The target was cobalt-precorrin-5A hydrolase from Methanosarcinales.

Target sequence: MIVGIGARRGVTKQEVIDAVSVCLSDLNLSLTDVDSFASSVLKADEAGLIEAVAELGKSIQFLPDDVLNETVPESESQAERFGLKGVAEPAALALSIHKKLISKKKVYGRVTIAVAE

Starting minibinder sequence: SLSRRSRAILTLFNGTKAEREEAAEILEEKIRTGDLDSPQAEKLGPDEQEEYKERMARNLKVLIARSRAQ

Co-folded model of the target and the binder:
């Protein structure tokens, strides 16, 4: 499964680790179920995010804007083109094999998580 | 279809060593020339568009460095 992750600027390593732990527990998943993490290119400089994913023993790919925009279903993407777009759901879907959300976007403090397969 | 910038960003992760270096050079040229516009930023005011470009440049430099360290 792919974990799509967004975070506010300045997120700490521990905030990300705690958010991922709660999210996986809520879904009855473990880290062994996670193939990799995904986020936006615009989050590549968030040290807390990078350090957390590395401590969890996983990789993270940072995706360009037009990949994220193309991953949202067309009916939903029209509404989102005229408003704010999230990162977590389109990032998870972009790297997923089946393009299916296991968990829609949920907020964990300053971290946002979605899961796709 | 994906832009040349987006294809280069994906290649930084998915390419061979030679392909990653060529992608890094493409992205460095775009940073150097300021060719960092996007459709998402087009609807913003001039100050926000400039902030978007600066932020994109900073993050692309991070990604290039990570790719070269592999």
């Amino acid at each position: 499964m792919i974990v799509g992750i967004g975070a506010r600027r300045g997120v700490t390593k521990q905030e990300v680790i705690d958010a991922v732990s709660v999210c996986l527990s809520d879904l009855n998943l473990s880290l062994t179920d996670v193939d990799s993490f995904a986020s936006s290119v615009l989050k590549a400089d968030e040290a807390g995010l990078i350090e957390a994913v590395a401590e969890l023993g996983k990789s993270i790919q940072f995706l360009p804007d037009d990949v994220l925009n193309e991953t949202v279903p067309e009916s939903e993407s029209q509404a989102e083109r005229f408003g704010l777009k999230g990162v977590a759901e389109p990032a998870a879907l972009a790297l997923s094999i089946h393009k299916k959300l296991i968990s829609k976007k949920k907020v964990y403090g300053r971290v946002t998580i979605a899961v796709a397969e | 279809s994906l832009s040349r910038r987006s294809r280069a960003i994906l290649t930084l992760f998915n390419g061979t060593k030679a392909e990653r270096e060529e992608a890094a050079e493409i992205l460095e040229e775009k940073i150097r020339t300021g060719d960092l516009d996007s459709p998402q930023a087009e609807k913003l005011g001039p100050d926000e568009q400039e902030e978007y470009k600066e932020r994109m440049a900073r993050n692309l430099k991070v990604l290039i460095a990570r790719s070269r360290a592999q």

All structures and outcomes here were predicted by computer, not measured, and real binding may differ.

The first candidate, L2A, was predicted to be beneficial and became the best design so far. In the binder's N-terminal loop, Leu2 had rested against target Asp66 and Val67, whereas alanine only grazed Asp66 and Glu70. Farther away, binder Asn59 gained hydrogen bonds to the backbone of target Val41 and Leu42 and lost one to Ala44. The reduced contact at position 2 did not explain the gain, though this rearrangement might.

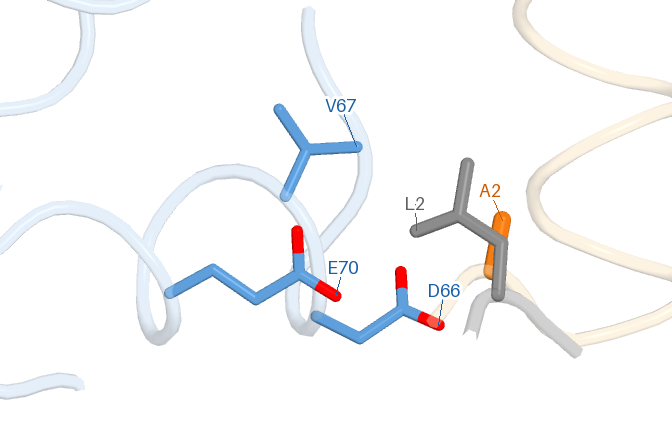
L2A beside target Asp66, Val67 and Glu70, with the old side chain gray, the new one orange and target residues blue. These views use one predicted model apiece and draw its polar contacts as dashes; the discussion ignores those that don't recur across predictions.

Combining I9Q, R55P and V62L gave a large predicted loss, and the binder could not be placed reliably. Its Ile9, in helix 1, had lain against target Val41 and Pro64, while in helix 4 Arg55 had met target Arg9 and Val62 had brushed Ala44. Proline may have disrupted the helix, but the polar glutamine could also have contributed.

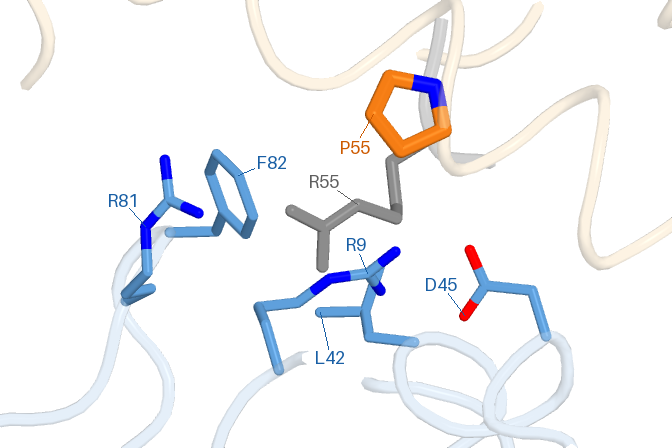
R55P laid onto the earlier pose, near target Arg9, Leu42, Asp45 and Arg81.

A2S with Y52M was predicted to be strongly deleterious, leaving the binding mode uncertain. Tyr52, in binder helix 4, had packed against target Leu42 and Phe82 and hydrogen-bonded to Asp65. Methionine has neither the ring nor the hydroxyl, a plausible cause that could not be separated from the serine in the loop.

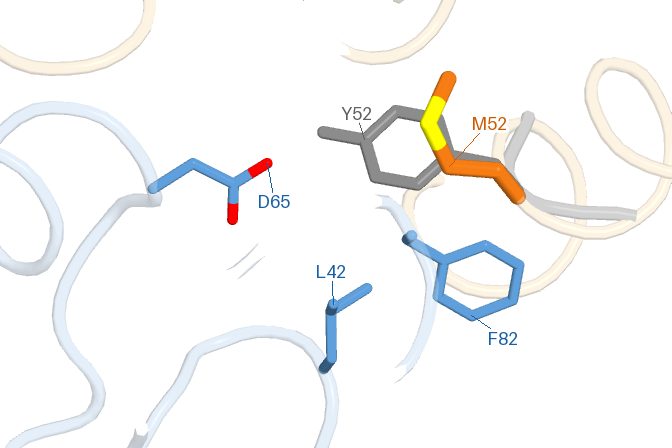
Y52M overlaid on the earlier pose, with target Leu42, Asp65 and Phe82.

The helix 4 pair E51K and L63F brought a large predicted loss, with no dependable pose. Binder Glu51 had formed a salt bridge with target Arg81, which lysine would tend to repel. Binder Leu63 had fitted against target Val41, Ala44 and Phe62, where an aromatic ring may have been too bulky.

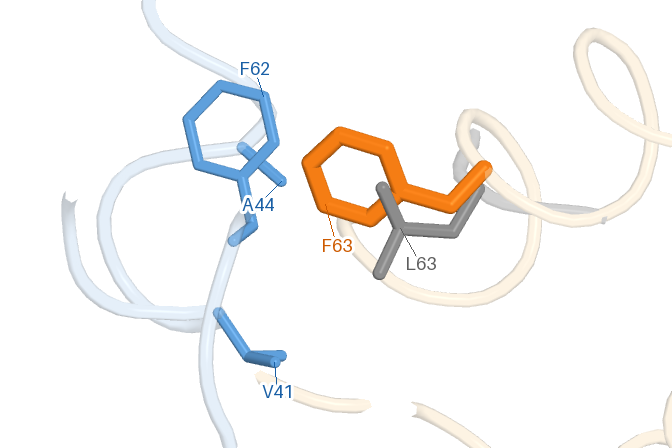
L63F placed on the earlier pose, among target Val41, Ala44 and Phe62.

A candidate carrying L10A, Y52W and R58F was predicted to be highly damaging, and no convincing complex emerged. The mutations shortened the helix 1 leucine that touched target Pro64, replaced the tyrosine bonded to target Asp65, and removed the arginine paired with target Asp45. Any of these could have mattered.

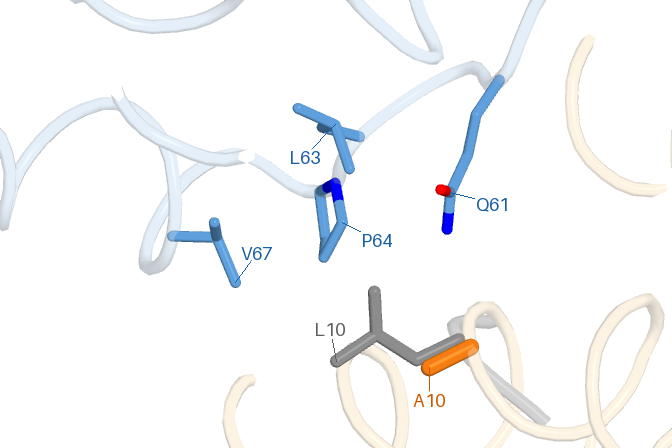
L10A superimposed on the earlier pose, near target Pro64 and Val67.

On its own, N59L in helix 4 produced a large predicted loss. Leucine still packed against target Val41, Ala44 and Asp45 and added Leu42, but its side chain could not make asparagine's hydrogen bonds to the Val41 and Leu42 backbone. Some binder contacts with target Ile60 and Phe82 also disappeared. Covering polar backbone groups without offering them a partner was probably costly.

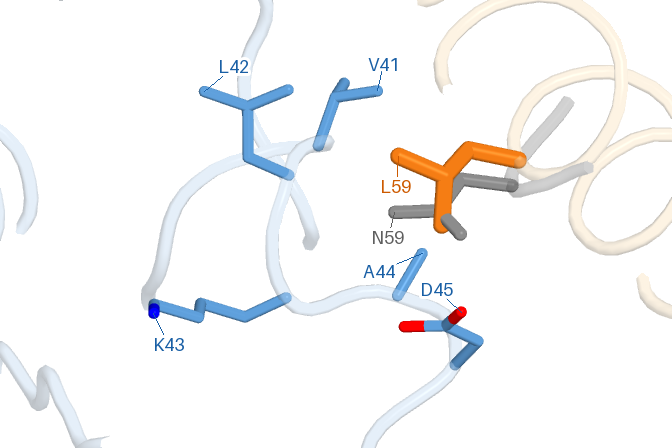
N59L against the target stretch from Val41 to Asp45.

E48F together with N59R was predicted to be severely deleterious and yielded no trustworthy pose. Glu48, in binder helix 4, had leaned on target Phe82. Arginine can donate hydrogen bonds, but may have been too long for the space Asn59 occupied beside the target backbone. The phenylalanine's share in the result was unknown.

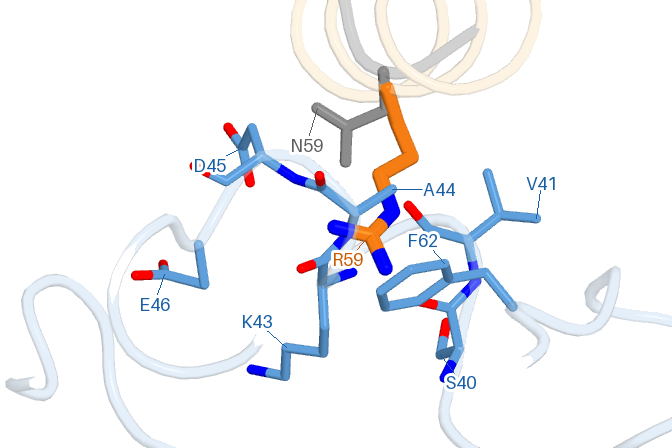
N59R laid onto the earlier pose, near target Val41, Ala44, Asp45 and Phe62.

The single mutation E51A led to a large predicted loss, with the binder's placement left in doubt. Glutamate had paired with target Arg81 and packed against Phe82. Alanine lacks both its charge and its reach, suggesting that one or both helped anchor this part of helix 4.

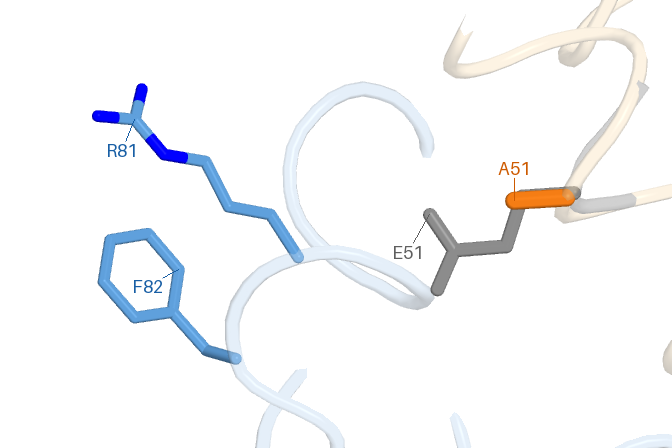
E51A next to target Arg81 and Phe82.

L10K was predicted to be strongly damaging, and the binder had no well-defined position on the target. Its Leu10 had lain against the nonpolar ring of target Pro64. Lysine would put a charge at that contact, and the cost of stripping water from it may explain the result.

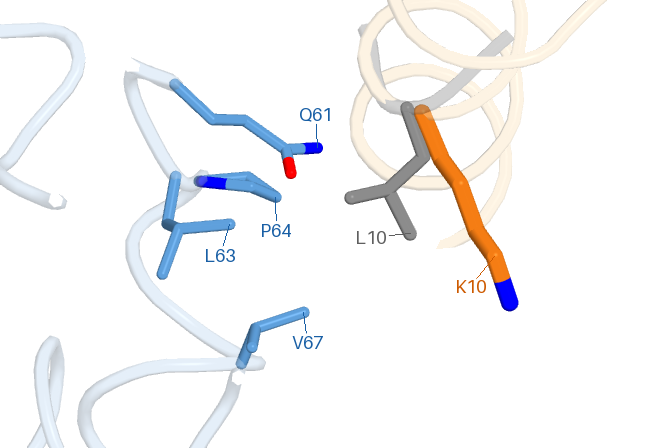
L10K overlaid on the earlier pose, with target Gln61, Leu63, Pro64 and Val67.

For S6T, L10I and R58M together, the predicted loss was large and the pose unreliable. Binder Ser6 had hydrogen-bonded to target Asp66 and, like Leu10, touched target Pro64. Threonine and isoleucine branch close to the backbone, which may have suited helix 1 poorly, while methionine could not keep Arg58's salt bridge to target Asp45.

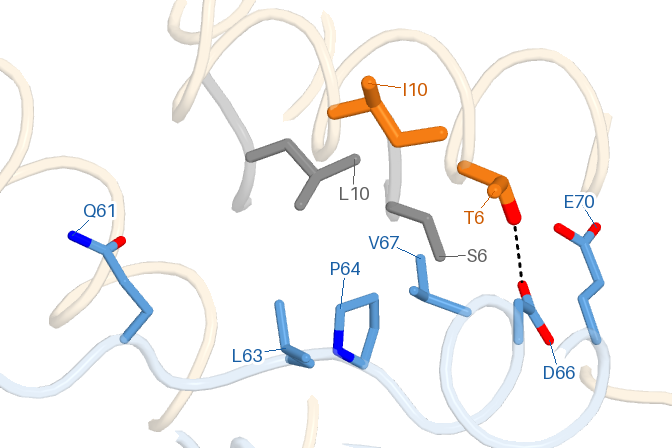
S6T and L10I near target Pro64, Asp66 and Val67.

Q49R with N59S was predicted to be advantageous, and both joined L2A in the best design so far. Binder position 49, in helix 4, made no lasting target contact before or after. Ser59 kept the hydrogen bonds to the backbone of target Val41 and Leu42 while giving up asparagine's packing. Elsewhere, binder Glu51 gained a salt bridge to target Arg9, and binder Arg55 and Arg66 settled against target Asp45 and Ile50, respectively. Set beside N59L, this suggested that hydrogen bonding mattered more than bulk at position 59, although serine was never tested alone.

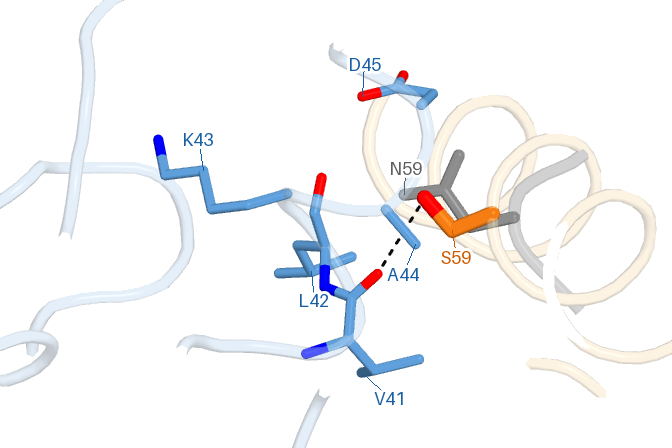
N59S beside target Val41, Leu42, Ala44 and Asp45.

R55F was predicted to be deleterious relative to this updated design. There, binder Arg55 had formed salt bridges with target Asp45 and Glu46 and a hydrogen bond to the Leu42 backbone, despite lying near Lys43. Phenylalanine instead packed against target Arg9 and Phe82, and binder Glu51 lost its bridge to Arg9. The new packing apparently did not repay the missing polar interactions.

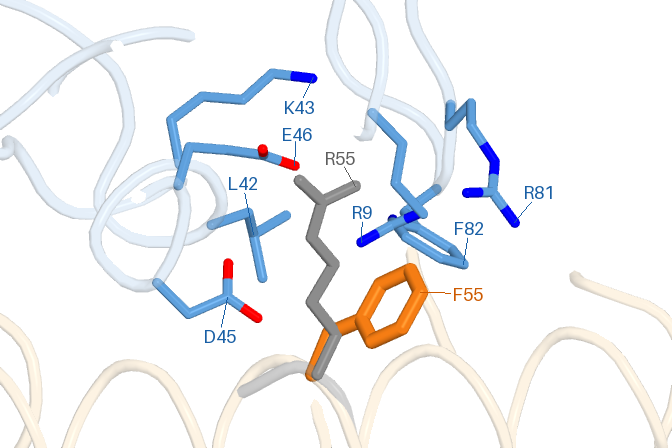
R55F among target Arg9, Leu42, Asp45, Glu46 and Phe82.

Introducing L10A, L44A and L60E caused a large predicted loss. Binder Ala10 no longer reached target Pro64, whereas the new alanine at loop position 44 still touched target Phe82. In helix 4, Glu60 skimmed target Val41 as leucine had, but brought a charge to that nonpolar side chain. The outcome matched the other Leu10 replacements, without singling out that mutation.

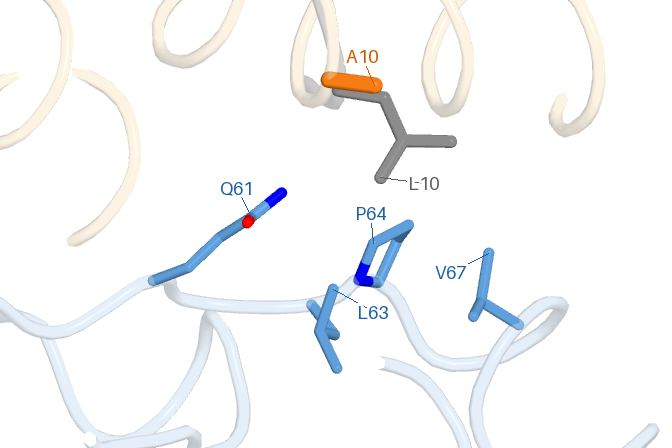
L10A facing target Gln61, Leu63, Pro64 and Val67.

R55W came out as a predicted loss. Tryptophan retained a hydrogen bond to the backbone of target Leu42 and packed against Arg9, Leu42 and Phe82. However, the salt bridges to target Asp45 and Glu46 were gone, as was the one from binder Glu51 to target Arg9. Both aromatic replacements thus pointed to the value of a positive charge here.

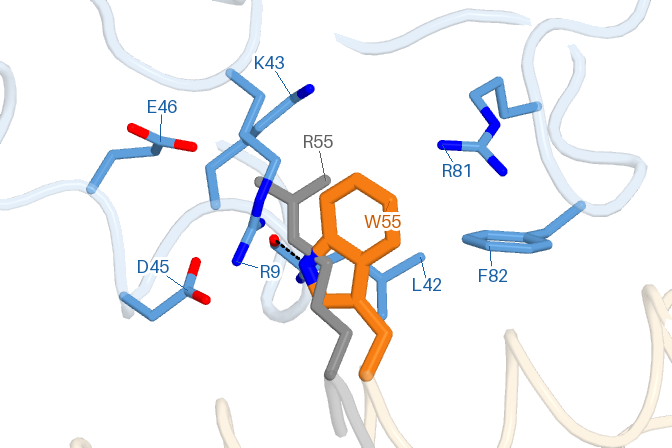
R55W with target Arg9, Leu42, Asp45, Glu46 and Phe82.

S1R, at the binder's N-terminus, was predicted to be neutral and was not kept. Ser1 had used its backbone to hydrogen-bond to target Glu70, while arginine made only glancing contact with Asp66 and Glu70. No salt bridge formed with either acid, perhaps because the chain end was mobile.

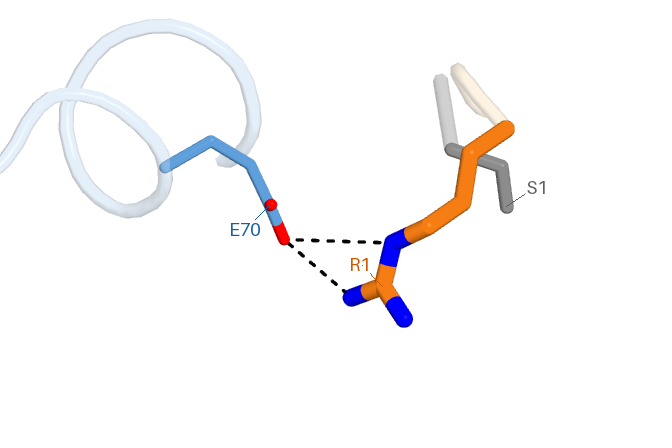
S1R near target Glu70.

The helix 4 mutations M56E, L60D and R66K were predicted to be very damaging, and the binder adopted a different pose. Its Met56 had covered target Val41 and Leu42, whereas glutamate only brushed Gln61. Binder position 60 lost its light touch on target Val41, and position 66 its packing against Ile50. Two acids facing a hydrophobic patch may have driven the shift, though the lysine could have played a part.

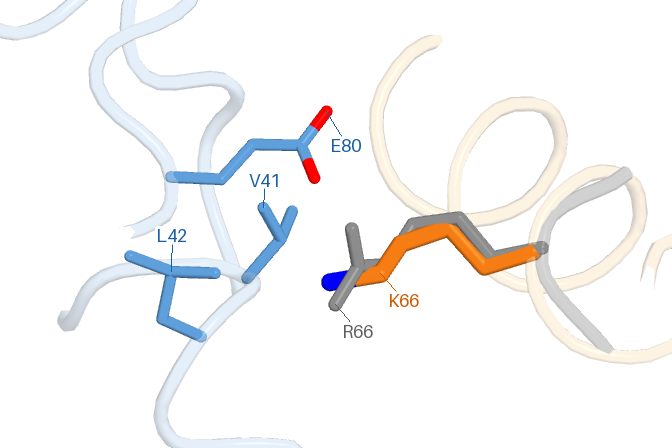
R66K with the old binder laid onto the new pose, showing target Val41, Leu42 and Glu80.

A2L, E48M and L63I together delivered a predicted gain and were kept. The restored Leu2 again packed against target Asp66 and Val67. Met48 lay against target Arg81 and Phe82, where glutamate had only grazed Phe82. Ile63 retained contact with target Phe62 but not Ala44, and binder Phe13 now reached Phe62 too. Fuller packing around the target's two phenylalanines was a plausible reason, particularly as alanine had earlier been preferred at position 2, but the individual contributions were not resolved.

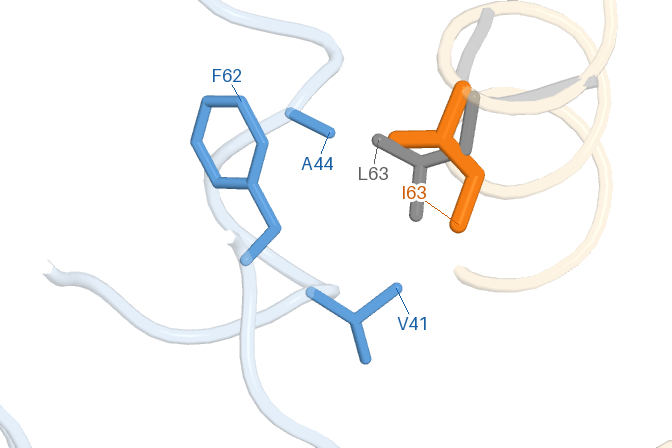
L63I beside target Val41, Ala44 and Phe62.

That candidate was the best overall, with a confidently modelled interface and a large predicted gain over the start. It differed from the starting binder by E48M, Q49R, N59S and L63I.

Final sequence: SLSRRSRAILTLFNGTKAEREEAAEILEEKIRTGDLDSPQAEKLGPDMREEYKERMARSLKVIIARSRAQ

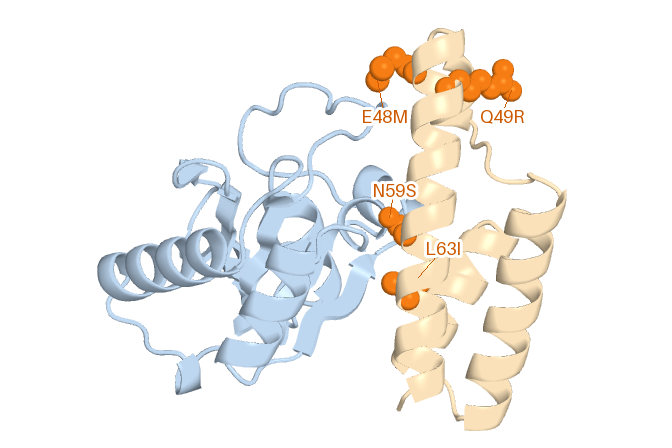
The final complex, with the target pale blue, the binder pale orange and side chains that differ from the start as orange spheres.

The predictions favored a binder whose helix 4 met the target stretch from Val41 to Glu46 with matched chemistry. That meant a small hydrogen-bonding residue at position 59 for the target backbone, arginines at 55 and 58 for the acidic side chains, and hydrophobic Met56 over target Val41 and Leu42. Binder Met48, Glu51 and Tyr52 gathered around target Phe82, with the tyrosine also bonding to Asp65. Nonpolar binder Ile9 and Leu10 covered target Pro64, binder Phe13 and Ile63 met target Phe62, and binder Ser6 bonded to target Asp66.

Single mutations argued against lysine at binder position 10, alanine at 51, aromatic rings at 55 and leucine at 59. Less certainly, because they came in combinations, the predictions also disfavored proline within helix 4, replacements for Tyr52, and acids at 56 and 60.